The target is a YlxR domain-containing protein from Microbacteriaceae. Its site combines helix, strand and loop residues, and the binder is a 123-residue nanobody.

Target sequence: MIHVRTCIGCRIRADSSLLLRVVARDGEVLPDPSATLVGRGAWVHPTIECLESAAKRRAFGRALRVTEALDLHNLTEVVKQKTVGISSEIPQPKG

Starting binder: EVQLVESGGGLVQPGGSLRLSCAASGFTFSNSFMSWVRQAPGKGLEWIGVIWLKGSTNYNPSLKSLVTISRDNSKNTLYLQMNSLRAEDTATYYCARVGVRFPGPNWLYPDIWGQGTTVTVSS

All structures and binding outcomes here are computed predictions, not measurements. Numbering runs sequentially along each chain and follows no antibody scheme.

Initially, the binder's CDR3 loop places F102 against target L19 and P46, W107 against L20, P33 and V78, and Y109 against P91. Framework Y94 and W113 meet the target's P91–P93 stretch. Each design modifies the best binder so far, the incumbent.

## Design 1

F102D, G104Y and P110N alter CDR3, where F102 touches target L19 and P46, G104 has no stable partner, and P110 grazes I90 and P91. Introducing them sharply decreases predicted affinity. No reliable pose emerges, possibly because aspartate suits the nonpolar patch poorly.

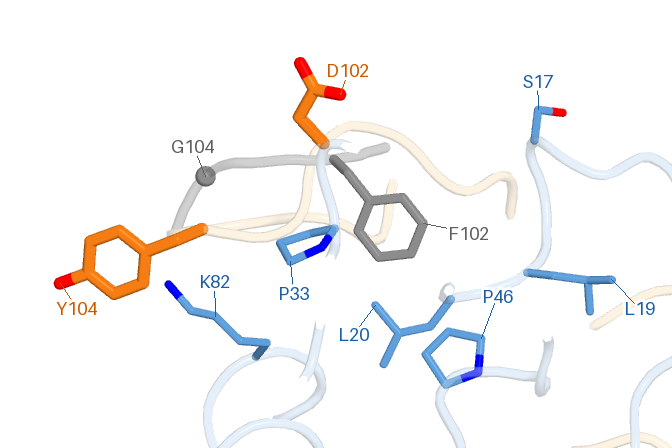
F102D and G104Y overlaid on the earlier pose near target L19, P46 and K82, with old side chains gray, new ones orange and target residues blue. The close-ups each come from a single predicted structure, whose polar contacts are dashed; only those that persist from model to model count as bonds in the text.

## Design 2

W52Y and N58D in CDR2 and V100I in CDR3 replace residues without stable target contacts. The swaps appear to impair predicted binding. The pose is uncertain, and the contacts do not explain the loss.

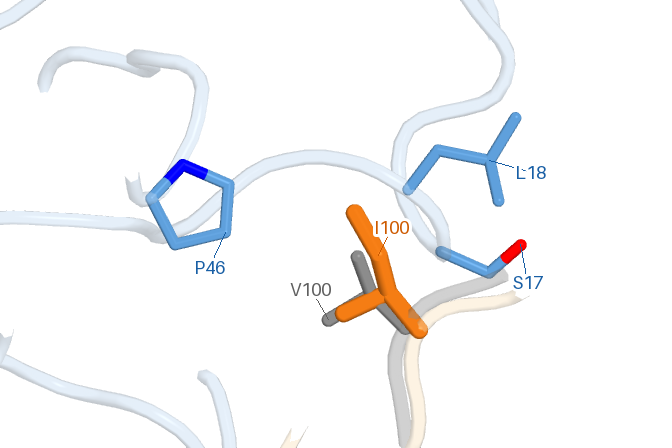
V100I near target S17, L18 and P46.

## Design 3

Under evaluation are K54R in CDR2 and V100L and L108Y in CDR3, all at positions lacking a consistent partner. The result is a tighter predicted binder and becomes the incumbent, carrying all three swaps forward.

In a shifted pose, Y108 hydrogen-bonds to the backbone of target P46 and lies against P46, K82, T83 and I86. L100 meets target L18 and P46, and R54 hydrogen-bonds with target E49. Binder W52 gains target T83, while L53 gains H45 and a backbone bond to E49. Tyrosine's broad ring and hydroxyl plausibly anchor this arrangement, although no swap is isolated.

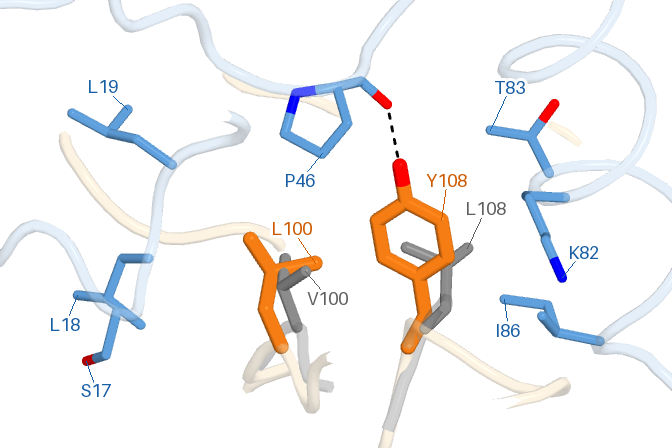
L108Y and V100L among target L18, P46, K82, T83 and I86.

## Design 4

N31D changes a CDR1 residue touching target I12, G104E one whose backbone bonds to target K82, and N106R one grazing target E89. Together they greatly reduce computed affinity. No dependable pose remains; the CDR3 turn may need glycine's flexibility.

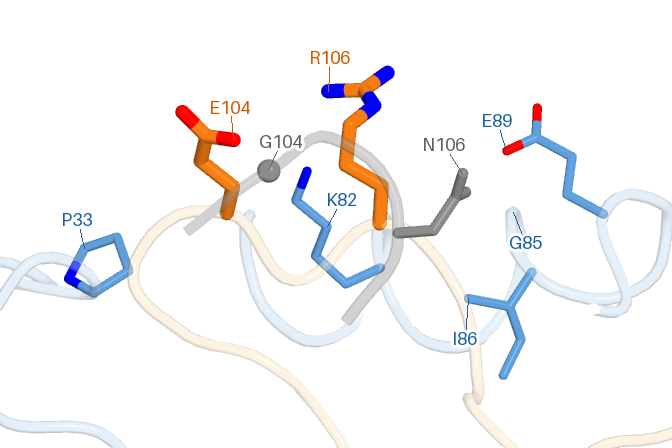
N106R and G104E overlaid on the earlier pose near target K82 and E89.

## Design 5

F102M, N106F and Y108L alter CDR3 residues that respectively touch target L19, L20 and P33, graze E89, and bridge P46 to K82, T83 and I86. They appear to impair modelled binding severely. The pose shifts: M102 loses L19, F106 only skims the target, and L108 loses P46 and K82 but bonds to the S87 backbone. Binder L53 and R54 lose their bonds to target E49, which may contribute.

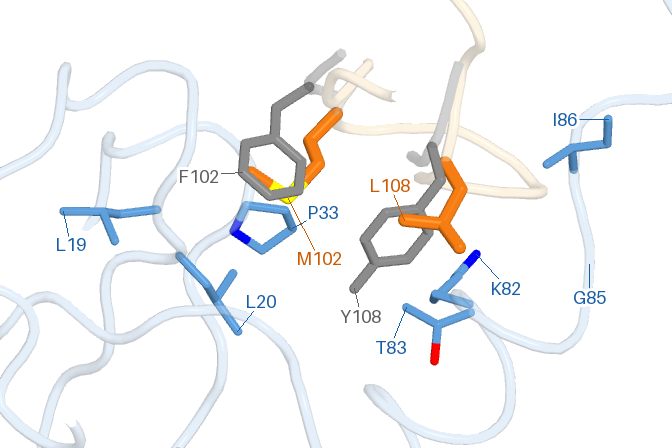
Y108L and F102M near target L20, P33, T83 and I86.

## Design 6

This design pairs N58D, at a residue grazing target T83, with Y108L, at the tyrosine bonded to target P46. It is predicted to bind far more loosely than the incumbent. The binder docks differently, with D58 on target L37 and L108 unpartnered, suggesting a lost anchor.

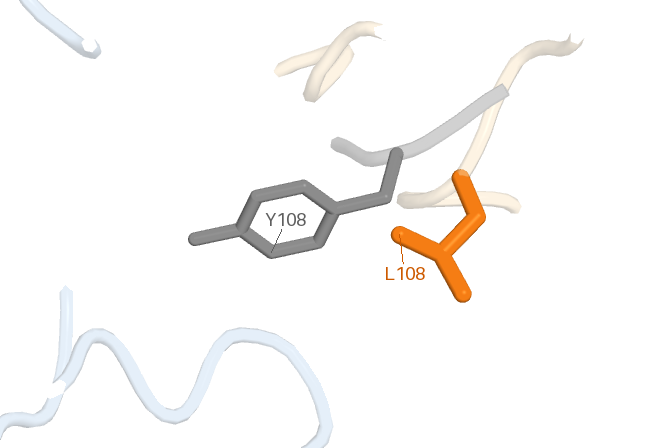
Y108L, with the old binder overlaid on the new pose and no target residue close enough to draw.

## Design 7

L100D, P103G and Y108F replace residues that respectively touch target L18 and P46, graze S34, and bond to P46. Introducing them lowers expected affinity greatly. No pose is trustworthy. Charge beside nonpolar residues, a floppier loop and the missing hydroxyl could each contribute.

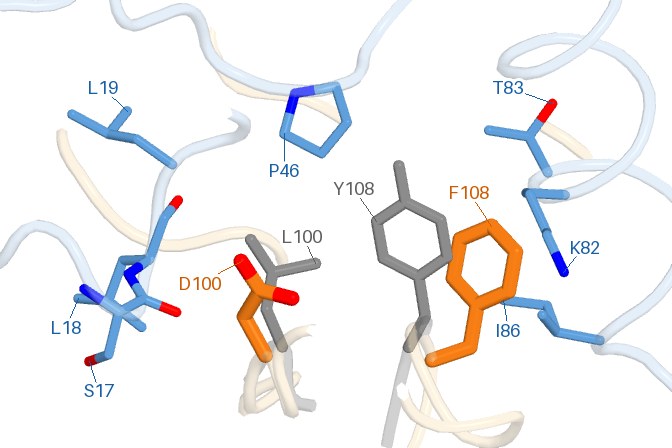
Y108F and L100D overlaid on the earlier pose near target L18, P46 and K82.

## Design 8

W52Q replaces a ring resting on target T47, E49 and T83, and Y108V the ring bridging target P46 and the K82 helix. The pair appears to weaken predicted binding. Q52 keeps only T47, while V108 keeps T83 and I86 and adds a backbone bond to S87. Smaller side chains probably span the site less well.

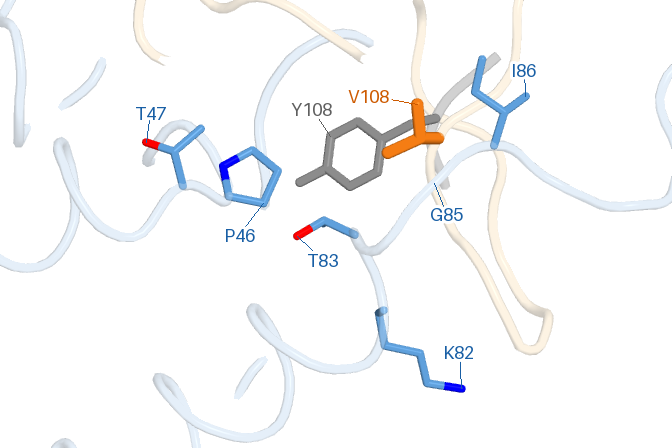
Y108V near target P46, T83 and I86.

## Design 9

Here R54K, P105A and Y108L change residues hydrogen-bonded to target E49, K82 and P46, respectively. The resulting binder is modelled as much looser. It cannot be placed reliably, perhaps because CDR3 loses both proline's rigidity and tyrosine's reach.

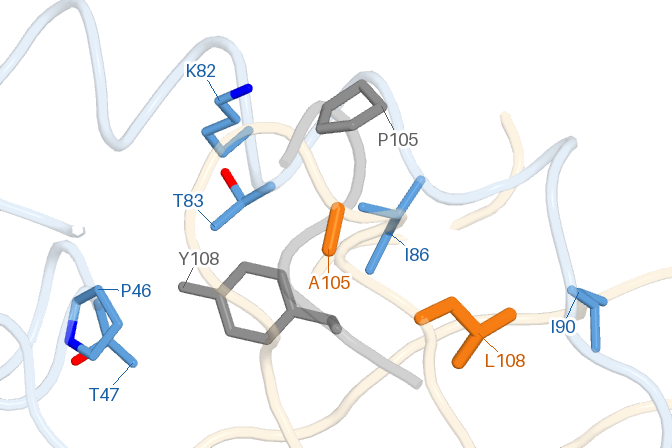
Y108L and P105A overlaid on the earlier pose near target P46, K82 and I86.

## Design 10

W52Y and Y108L change two rings that share target T83, with Y108 also bonding to P46. Introducing them decreases predicted affinity. Y52 touches only target T47, and L108 loses P46 and K82. New backbone contacts with target V84 and S87 apparently fail to offset these losses and those of CDR2 bonds to E49.

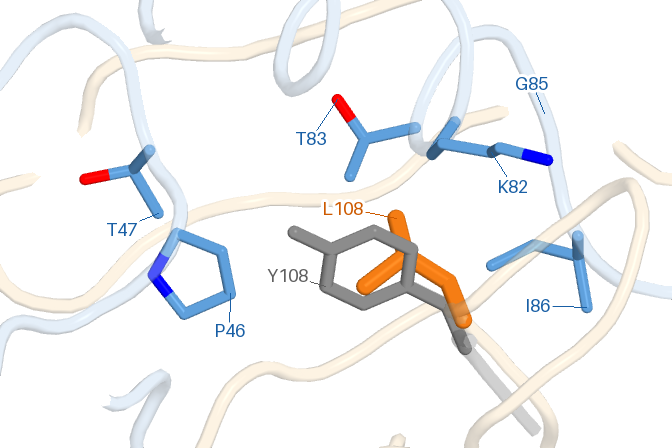
Y108L near target P46, K82, T83 and I86.

## Design 11

F33L changes a CDR1 ring lying on target H45 and T47, and G55R a CDR2 glycine whose backbone bonds to target E49. They appear to damage computed binding heavily. The pose shifts, leaving L33 on target L18 and R55 without a stable partner. Either the lost ring or the added bulk could unseat CDR2.

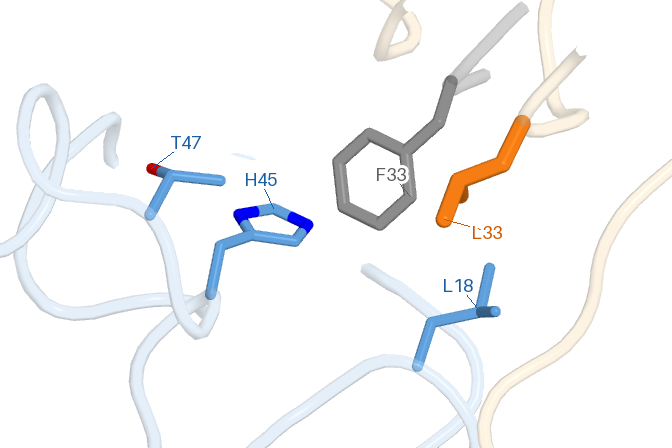
F33L near target L18, H45 and T47.

## Design 12

The swaps evaluated are R54Q and G55S, at residues bonded to target E49, and F102N, at the ring on target L19, L20 and P33. Predicted binding is far looser. Q54 and S55 retain backbone bonds to E49, but N102 keeps only P33, which binder W107 loses. A polar amide probably covers this hydrophobic patch poorly.

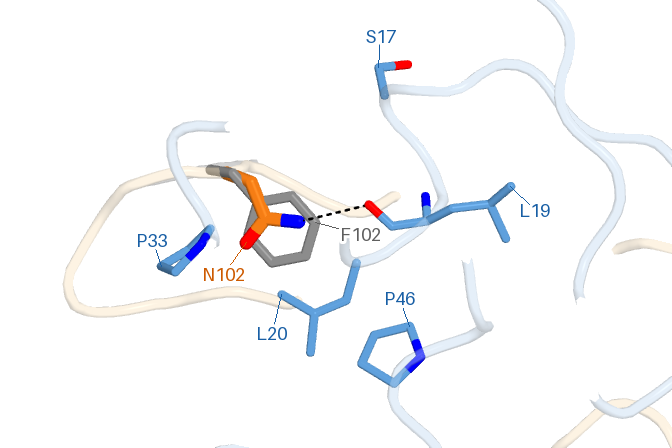
F102N near target L19, L20 and P33.

## Design 13

N58D and Y109F alter residues that graze target T83 and rest on target P91, respectively. Introducing them reduces modelled affinity. D58 settles against T83, while F109 leaves P91 and binder W113 gains it. The missing hydroxyl or the new charge may be responsible.

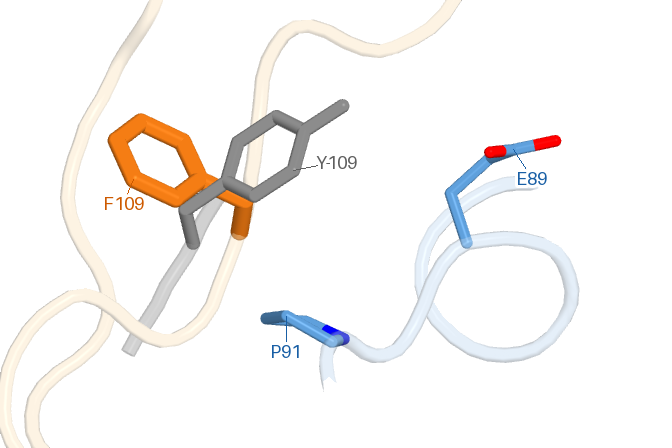
Y109F near target E89 and P91.

## Design 14

N31T changes the residue on target I12, and F102Y the ring on target L19, L20 and P33. They appear to impair predicted binding. T31 only brushes I12, whereas Y102 keeps the same partners. Weaker CDR1 packing or a hydroxyl in nonpolar surroundings could explain the decline.

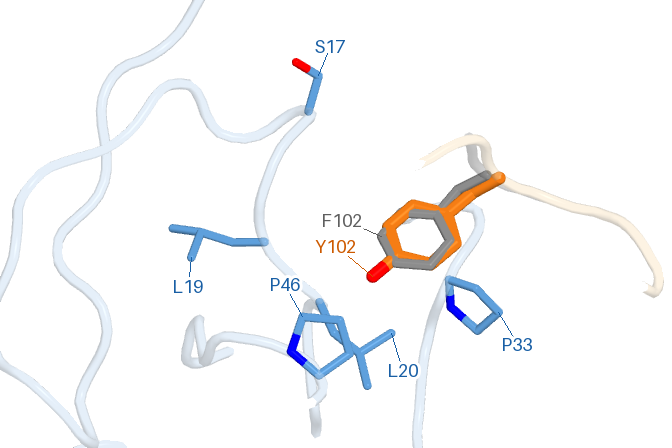
F102Y near target L19, L20 and P33.

## Design 15

This design combines L100I, Y108D and P110N, where L100 touches target L18 and P46, Y108 bonds to P46, and P110 touches I90. It is expected to bind much more loosely. No credible pose results; a short, charged aspartate seems a poor substitute for tyrosine.

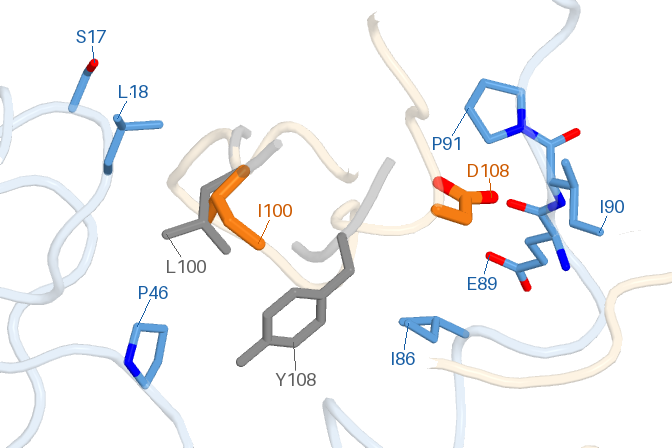
Y108D and L100I overlaid on the earlier pose near target L18, P46 and I86.

## Design 16

L53F replaces a leucine that touches target H45 and bonds to E49, and P110L a proline on target I90. Introducing them cuts computed affinity sharply. F53 adds target C10, I12 and C50, L110 keeps I90, and binder R54 loses its bond to the E49 backbone. The extra packing may come at the cost of loop strain.

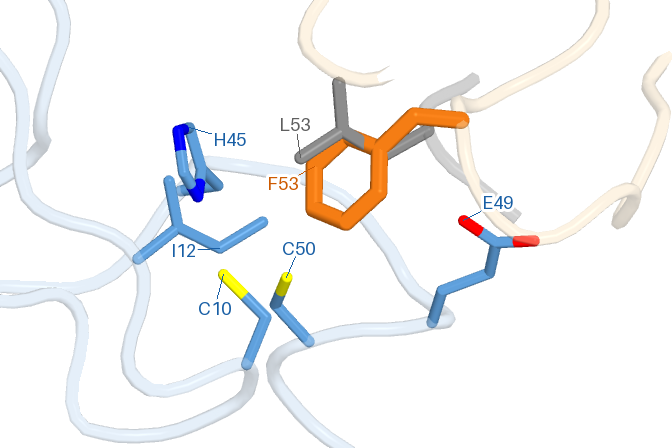
L53F among target C10, I12, H45, E49 and C50.

## Design 17

L100V shortens the residue on target L18 and P46, and F102L replaces the ring on target L19, L20 and P33. The swaps appear to improve predicted binding, and both pass into the new incumbent. V100 keeps L18, L102 keeps L20 and P33, and binder P103 gains P33, although R54 loses its bond to the target E49 backbone. Smaller hydrophobic side chains may let CDR3 seat better, but the contacts alone do not explain the gain.

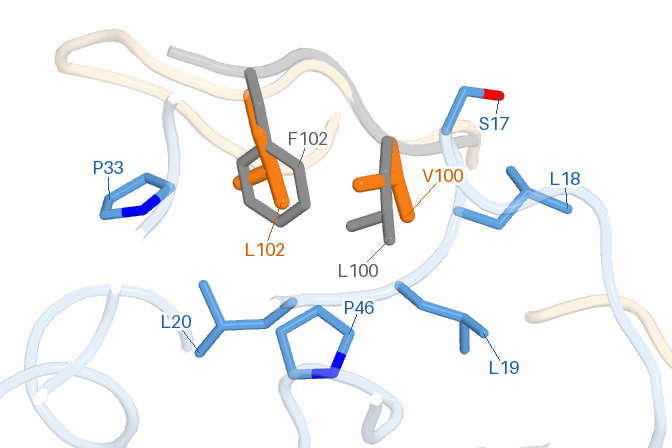
F102L and L100V near target L18, L20, P33 and P46.

## Design 18

Under evaluation are W52Y, at the ring on target T47, E49 and T83, and V100L, at the valine on target L18. The result is a far looser predicted binder. L100 regains P46, but Y52 keeps only T47, and binder L53 and S56 lose backbone bonds to E49. Tryptophan's larger ring may hold CDR2 in place.

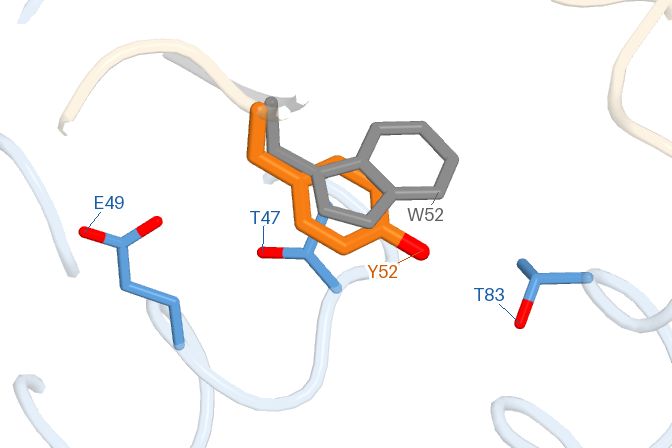
W52Y near target T47, E49 and T83.

## The resulting interface

Design 17 is the best overall, with far better predicted binding than the start and a moderately confident interface. It carries K54R, F102L and L108Y, while position 100 has returned to valine.

Final binder: EVQLVESGGGLVQPGGSLRLSCAASGFTFSNSFMSWVRQAPGKGLEWIGVIWLRGSTNYNPSLKSLVTISRDNSKNTLYLQMNSLRAEDTATYYCARVGVRLPGPNWYYPDIWGQGTTVTVSS

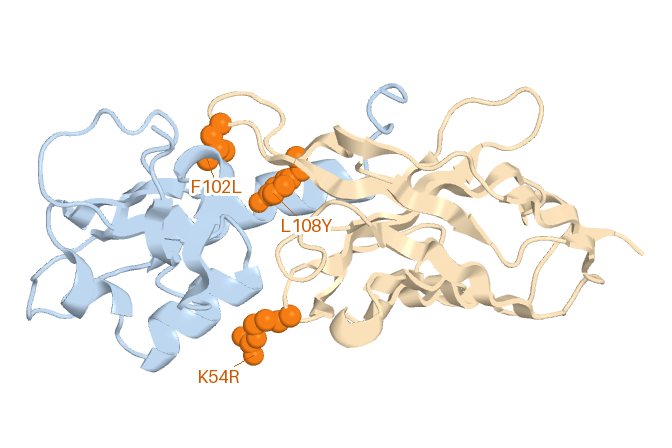
The final complex, with the target pale blue, the binder pale orange and side chains that differ from the start as orange spheres.

In CDR3, the predictions favor tyrosine at 108, bonding to the backbone of target P46 while covering K82, T83 and I86. They favor modest hydrophobic side chains at 100 and 102, which join W107 on target L18, L20, P33 and V78. Binder G104 and P105 supply backbone bonds to target K82.

In the other loops, they favor aromatic F33 on target H45 and T47, and tryptophan at 52 spanning T47, E49 and T83. Binder L53, R54 and S56 hold target E49 through backbone hydrogen bonds, and R54 also bonds to target S53.

Because the swaps come in groups, individual preferences remain inferences. The predictions disfavor designs that replace Y108 or W52, put polar or charged groups at 100 or 102, enlarge 53, or disturb the glycines and prolines of CDR2 and CDR3.